# Side-chain swaps in a minibinder against an MmcQ/YjbR family protein

The target is a bacterial MmcQ/YjbR family DNA-binding protein.

Target sequence: MARSSPLNEMRRICLALPEATETMTWGQPHFRVRGKIFAGFGDHGGTESIGFKLEREHADAAIQDPRFTRAPYVGQHGWISMDVKGVRDWGEVRALVLESYRLIAPKALWAVVQGKAPAGDKTPPRRKPRPRSGAARSRSRSGATRR

Starting binder sequence: QGKPYKEMTPKERIKASLKLMKSAEKLFKKYPNIESKKLKEKEEALVHAYADFIPEYRMRKANGGKSTPETDKAYDDFLKAFKEFVKQLKKENQ

Here is the predicted structure of the unmutated complex.
Amino acid sequence: MARSSPLNEMRRICLALPEATETMTWGQPHFRVRGKIFAGFGDHGGTESIGFKLEREHADAAIQDPRFTRAPYVGQHGWISMDVKGVRDWGEVRALVLESYRLIAPKALWAVVQGKAPAGDKTPPRRKPRPRSGAARSRSRSGATRR
Amino acid sequence: QGKPYKEMTPKERIKASLKLMKSAEKLFKKYPNIESKKLKEKEEALVHAYADFIPEYRMRKANGGKSTPETDKAYDDFLKAFKEFVKQLKKENQ
């Protein structure tokens, strides 16, 4: 019976999110929404880490825990890494990934995650009533148009 | 200015990539407290493009500067985001 690898856990979490995709560069997966990275998985000489973006204040608090480090140069913008060996609960990782996704994804996709809008909801925007002249039944063709 | 990344020699790609990375890193250090909404948006785009490019650069250096569609796009996006940030920065520092 195969155990789920840390990478497979990251894939399960990240790819469950609306429009999430995975790109592979030299064996290192990056998870994207609308072309923007929201999480990544790195392996350098057997040292595995996961990366994501948090609110700046949350990132500042998180790095007090030795499992987390700032990304070089961009850590001030909330980009941090978590040591995979420090993962005790993948629910914790899921919560961090969800925060990253919220910060990066379009608001409409985040609303789907929250259950406020189903995927593919295409309800037309609410419109002001139109004047009736000339446009009462804007069907242009041979239909049952009054004129 | 220069050639598109995919038209560079492998040596030119490594040199151009390093120069762009160092230029962005210098800007991140120089402007740590941006308050302008427009400039913050350009900075966030540059930060994201930098973060996306670093793994591509490391692997590219290991393979001798080889070009792929993904690496070419990552470099071009990074350069574009850099130029747009600098343009906005100059506009607001007048």

Every structure and binding outcome described here is computed, with no experimental measurement behind it.

## 1. Y50L and R60M

The first variant combines Y50L and R60M in the binder's second helix and ranks far better than the start. The starting design has no reliably predicted placement on the target, so there are no old contacts to compare. Now Leu50 nestles against target Tyr73 and Val74, a good hydrophobic match, while Met60 only grazes target Trp26. Neither swap is tested alone, so the credit cannot be divided. Both carry forward in the running best.

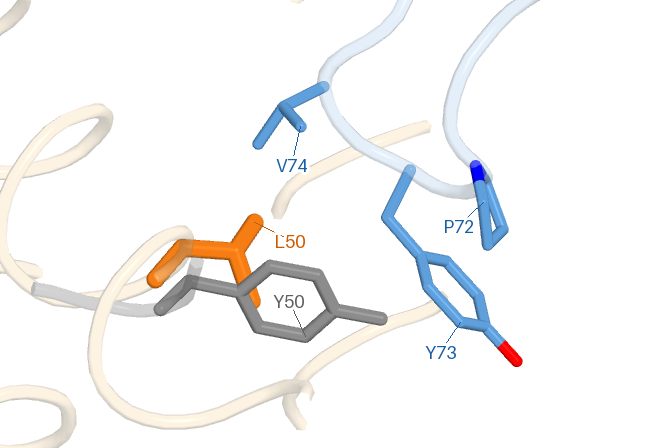
Y50L beside target Pro72, Tyr73 and Val74, with the old side chain gray, the new one orange and the target's residues blue. The close-ups each come from a single predicted structure, whose polar contacts are dashed; the discussion ignores those that don't recur across predictions.

## 2. E43N and N63I

With E43N and N63I, both in helix 2, the design ranks worse than the running best, and neither swap is kept. Binder Glu43 hydrogen-bonds to target His77 and rests against it, whereas the shorter, neutral Asn43 scarcely reaches it. Ile63 meets target Trp26 as Asn63 does, and binder Ala51 loses contact with target Trp79. The missing His77 bond is a plausible cause, though the pairing leaves that open.

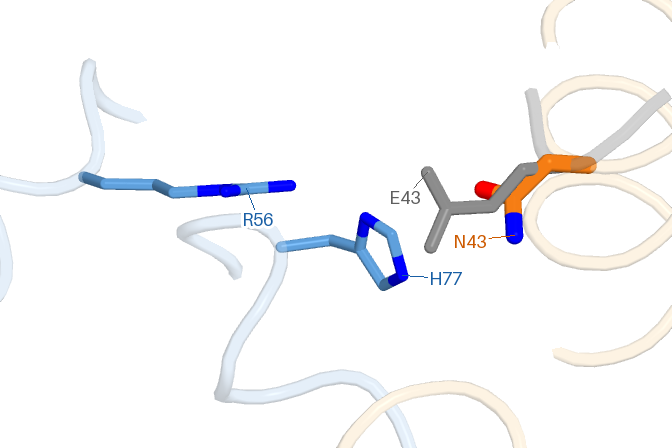
E43N with target Arg56 and His77.

## 3. R58S

R58S, in helix 2, leaves the ranking about the same. Arg58 lies against target His44 and hydrogen-bonds to it, while the small serine makes no lasting contact with the target. A contact can evidently look convincing in a model and still contribute little overall. The running best keeps its arginine.

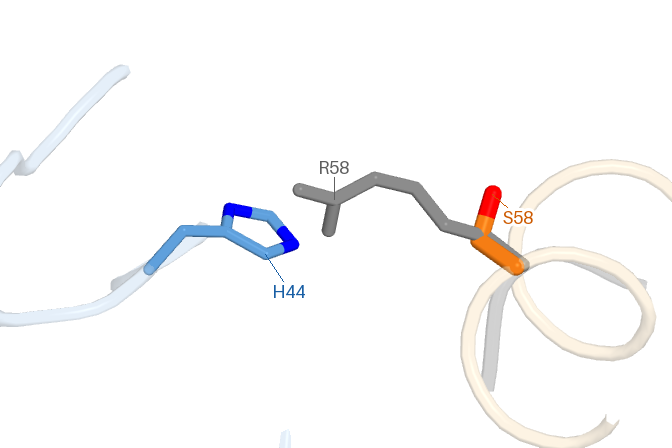
R58S near target His44.

## 4. K22I and E43Y

Pairing K22I in helix 1 with E43Y in helix 2 gives a variant that ranks far worse and is dropped. Position 22 only brushes target Tyr73, as lysine or isoleucine. Tyr43 still leans on target His77 but lacks glutamate's hydrogen bond, and the backbone of binder Pro32 loses its bond to target Arg56. An aromatic ring may be a poor substitute for the carboxylate, although K22I could share the blame.

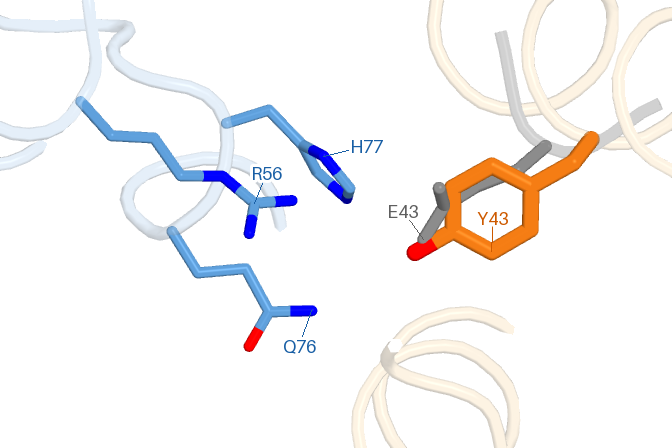
E43Y among target Arg56, Gln76 and His77.

## 5. R58K

The conservative swap R58K ranks about level with the running best and is not adopted. Lysine preserves the positive charge, but it loses arginine's hydrogen bond and packing with target His44 and finds no stable partner. As with serine, giving up that contact appears to cost little.

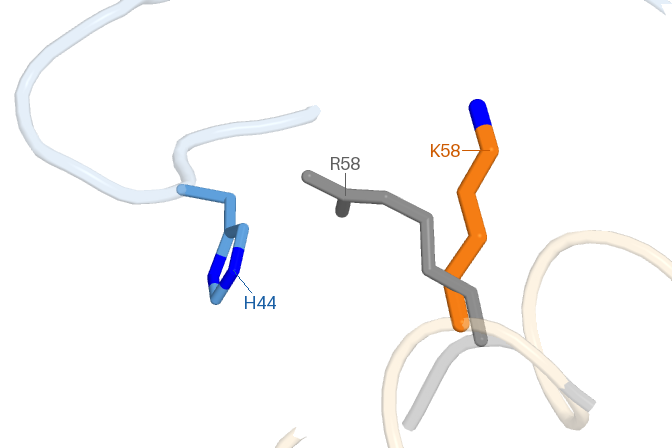
R58K alongside target His44.

## 6. P55H

Putting P55H into helix 2 makes no real difference to the ranking. Pro55 sits against target His30; histidine keeps that contact and adds packing with target Gln28 and a hydrogen bond to its backbone. Binder His48 and Asp52 also gain bonds, to the target's Ile37 backbone and His30 respectively.

Meanwhile, binder Pro32 and Glu56 lose their bonds to target Arg56 and Trp26, and Glu43 loses its packing against target His77. The gains and losses may simply cancel. Pro55 stays.

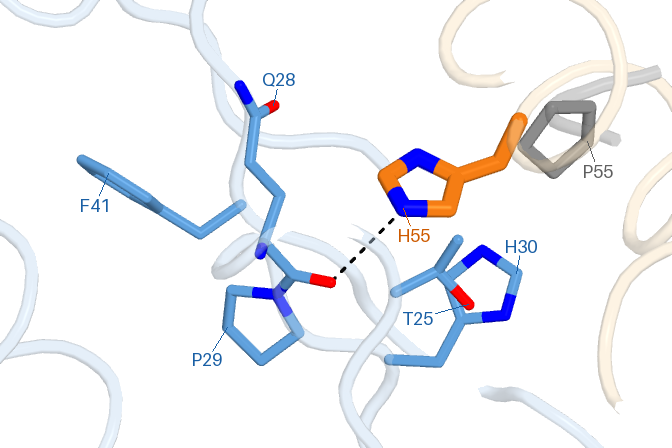
P55H with target Thr25, Gln28, Pro29, His30 and Phe41.

## 7. V47F and E56D

A variant carrying V47F and E56D in helix 2 ranks worse and is set aside. Val47 contacts target His77, and the larger Phe47 also reaches Lys53, Val74 and Trp79. Asp56 retains glutamate's hydrogen bond to target Trp26 but not its packing against Thr25.

Elsewhere, new contacts form with target Tyr73 and Ile104, while binder Thr71 loses its bond to target Trp26 and binder Arg58 its packing with target His44. The ring may shift how the binder sits, or the shorter acid may fit less well. Either way, added contacts do not guarantee stronger predicted binding.

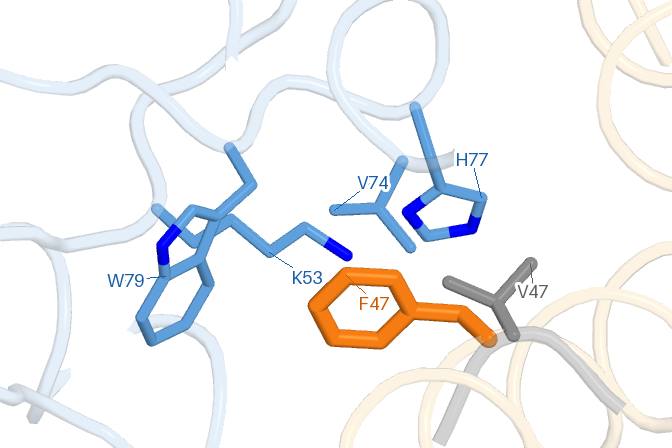
V47F with target Lys53, Val74, His77 and Trp79.

## 8. M60I

After M60I, late in helix 2, the ranking is essentially unchanged. Methionine and isoleucine both make only glancing contact with target Trp26, which may be why either serves. Binder Ala51 and Asn63 lose their packing against target Trp79 and Trp26, respectively, at no evident cost. Met60 remains in the running best.

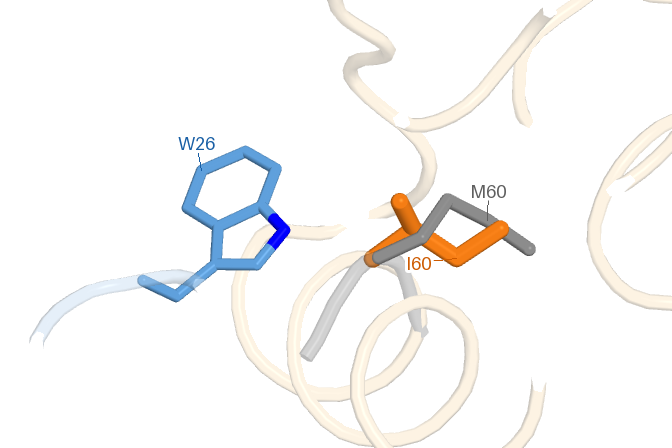
M60I next to target Trp26.

## 9. F28A and E43D

Together, F28A in helix 1 and E43D in helix 2 rank far worse, and both are discarded. Phe28 presses against target His77 while its backbone hydrogen-bonds to target Gln76; Ala28 merely rests against Gln76. Asp43 keeps the negative charge but, one carbon shorter, loses the bond to His77 and nearly all contact with it. Both swaps loosen the hold on the same target loop, which probably explains the large drop.

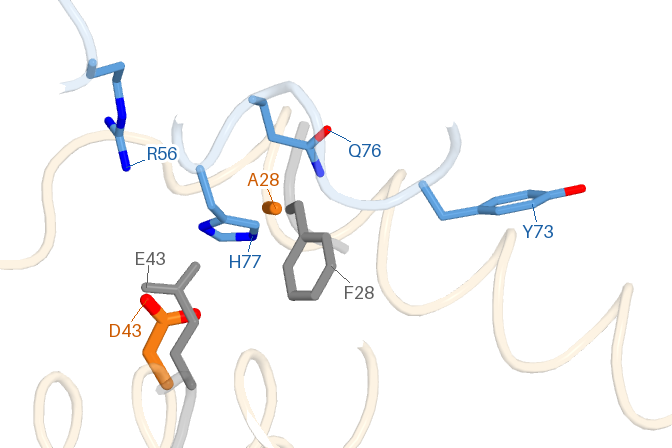
F28A and E43D with target Arg56, Tyr73, Gln76 and His77.

## 10. E25Q and P32I

The design ranks worse with E25Q in helix 1 and P32I in the following loop, so the running best stands. Gln25 lies against target Tyr73 just as Glu25 does. Ile32 only skims target Arg56, without the backbone hydrogen bond that Pro32 makes. That bond also disappears with P55H at no net cost, so it may not be the whole explanation. Proline's rigidity or glutamate's charge could matter too.

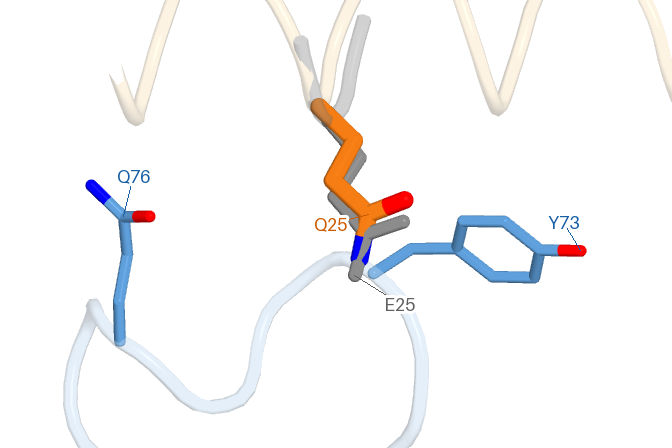
E25Q beside target Tyr73 and Gln76.

## 11. K22W

On its own, K22W in helix 1 ranks worse and is not carried forward. Lysine and tryptophan each make only marginal contact with target Tyr73, so the contacts do not explain the result. It does caution against blaming E43Y alone for variant 4, which also replaces this lysine with a hydrophobic residue.

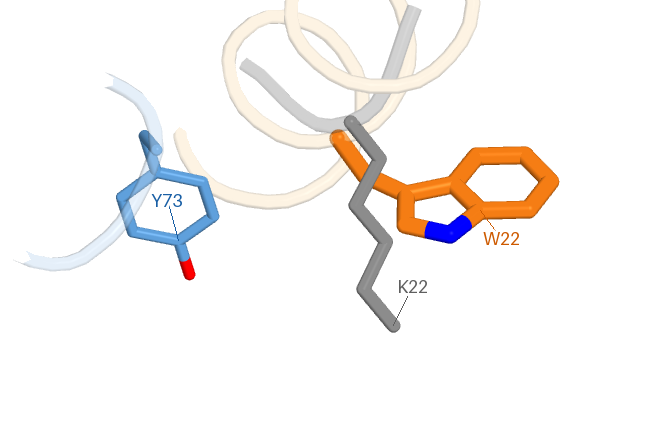
K22W near target Tyr73.

## 12. F28I and K29H

The neighboring helix 1 swaps F28I and K29H rank far worse and are left behind. Ile28 still contacts target His77 but lacks the backbone bond from Phe28 to target Gln76. His29 fits against Gln76 and hydrogen-bonds to it, where Lys29 hardly makes contact. However, binder Glu43 loses both its bond and its packing with His77. The new bond seemingly cannot offset this disruption, which shows how swaps can disturb a residue on another helix.

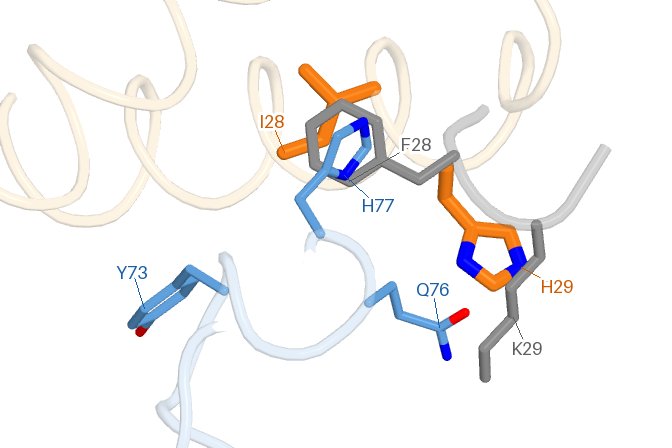
F28I and K29H with target Tyr73, Gln76 and His77.

## 13. M59G

M59G, in helix 2, ranks far better and becomes the running best. Met59 lies against target Trp26, whereas glycine, with no side chain, makes only faint contact. The backbone of binder Glu56 now gains a hydrogen bond to Trp26, and Arg58 gives up its packing with target His44.

Glycine usually destabilizes a helix, but here it plausibly makes room for the tryptophan to approach the binder's backbone. Because the swap comes alone, the improvement belongs to it.

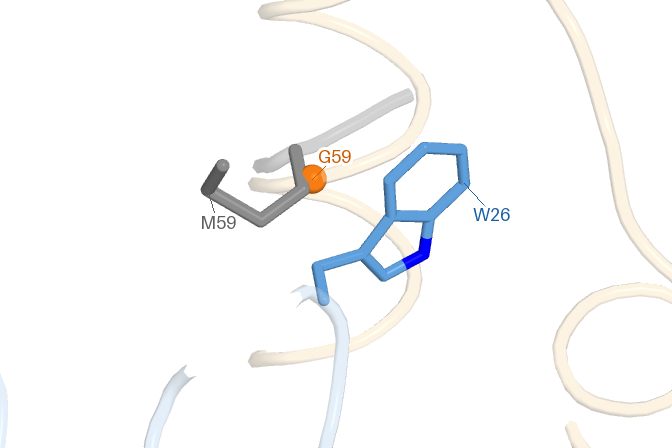
M59G beside target Trp26.

## 14. R58L

Made on the new running best, R58L ranks about the same and is not retained. By now Arg58 only brushes target His44 and Pro72, and leucine has no persistent target contact. Binder Met60 settles against target Trp26 without clear benefit. Position 58 again looks tolerant, this time of a hydrophobic side chain.

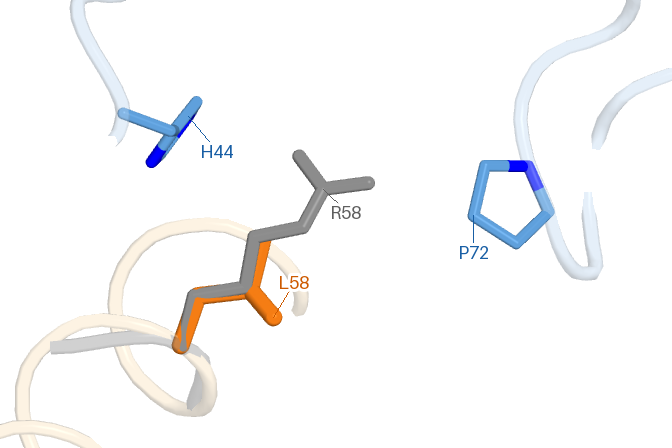
R58L with target His44 and Pro72.

## 15. G59F

With G59F in helix 2, the variant ranks worse, so glycine stays. Phenylalanine makes fuller contact with target Trp26, but the backbone hydrogen bond from binder Glu56 to that residue vanishes. Methionine and phenylalanine thus both contact Trp26, lack this bond and rank below glycine, supporting the inference that bulk here gets in the way.

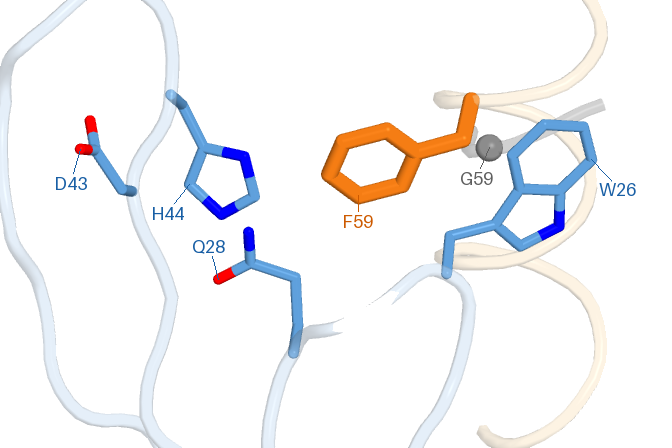
G59F with target Trp26, Gln28, Asp43 and His44.

## The overall best design

Variant 13, carrying Y50L, M59G and R60M, is the overall best. It ranks far better than the start, and its interface is predicted with confidence.

Final binder sequence: QGKPYKEMTPKERIKASLKLMKSAEKLFKKYPNIESKKLKEKEEALVHALADFIPEYRGMKANGGKSTPETDKAYDDFLKAFKEFVKQLKKENQ

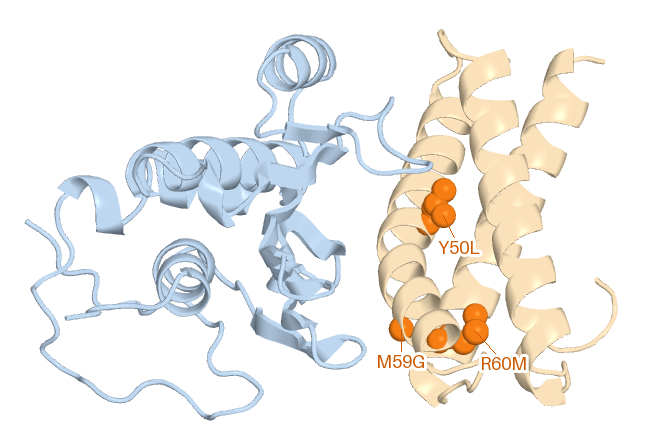
The whole final complex, with the target pale blue, the binder pale orange and the side chains that differ from the start as orange spheres.

## What this target wants from a binder

The predictions favor a binder that engages two target loops. At the first, target Tyr73 and Val74 meet medium-sized hydrophobic side chains from binder Met21, Val47, Leu50 and Ile54, with Glu25 alongside. Binder Phe28 holds target Gln76 and His77, and Glu43 offers an acid long enough to hydrogen-bond to His77. Every variant replacing Phe28 or Glu43 ranks worse or far worse, though each contains two swaps.

At the second loop, target Trp26 hydrogen-bonds with binder Glu56 and Thr71 and rests against Asn63 and Thr68. Here the predictions favor open space, supplied by glycine at position 59. Along the target's strands, binder Asp52 forms a salt bridge with Arg32, while binder His48, Ala51 and Pro55 add packing.

Position 58 tolerates varied chemistry, and position 60 accepts methionine or isoleucine. The predictions argue against bulk at 59 and tryptophan in place of Lys22. Less certainly, since the evidence comes from paired swaps, they disfavor aromatic rings at 47 or 50 and the loss of Pro32.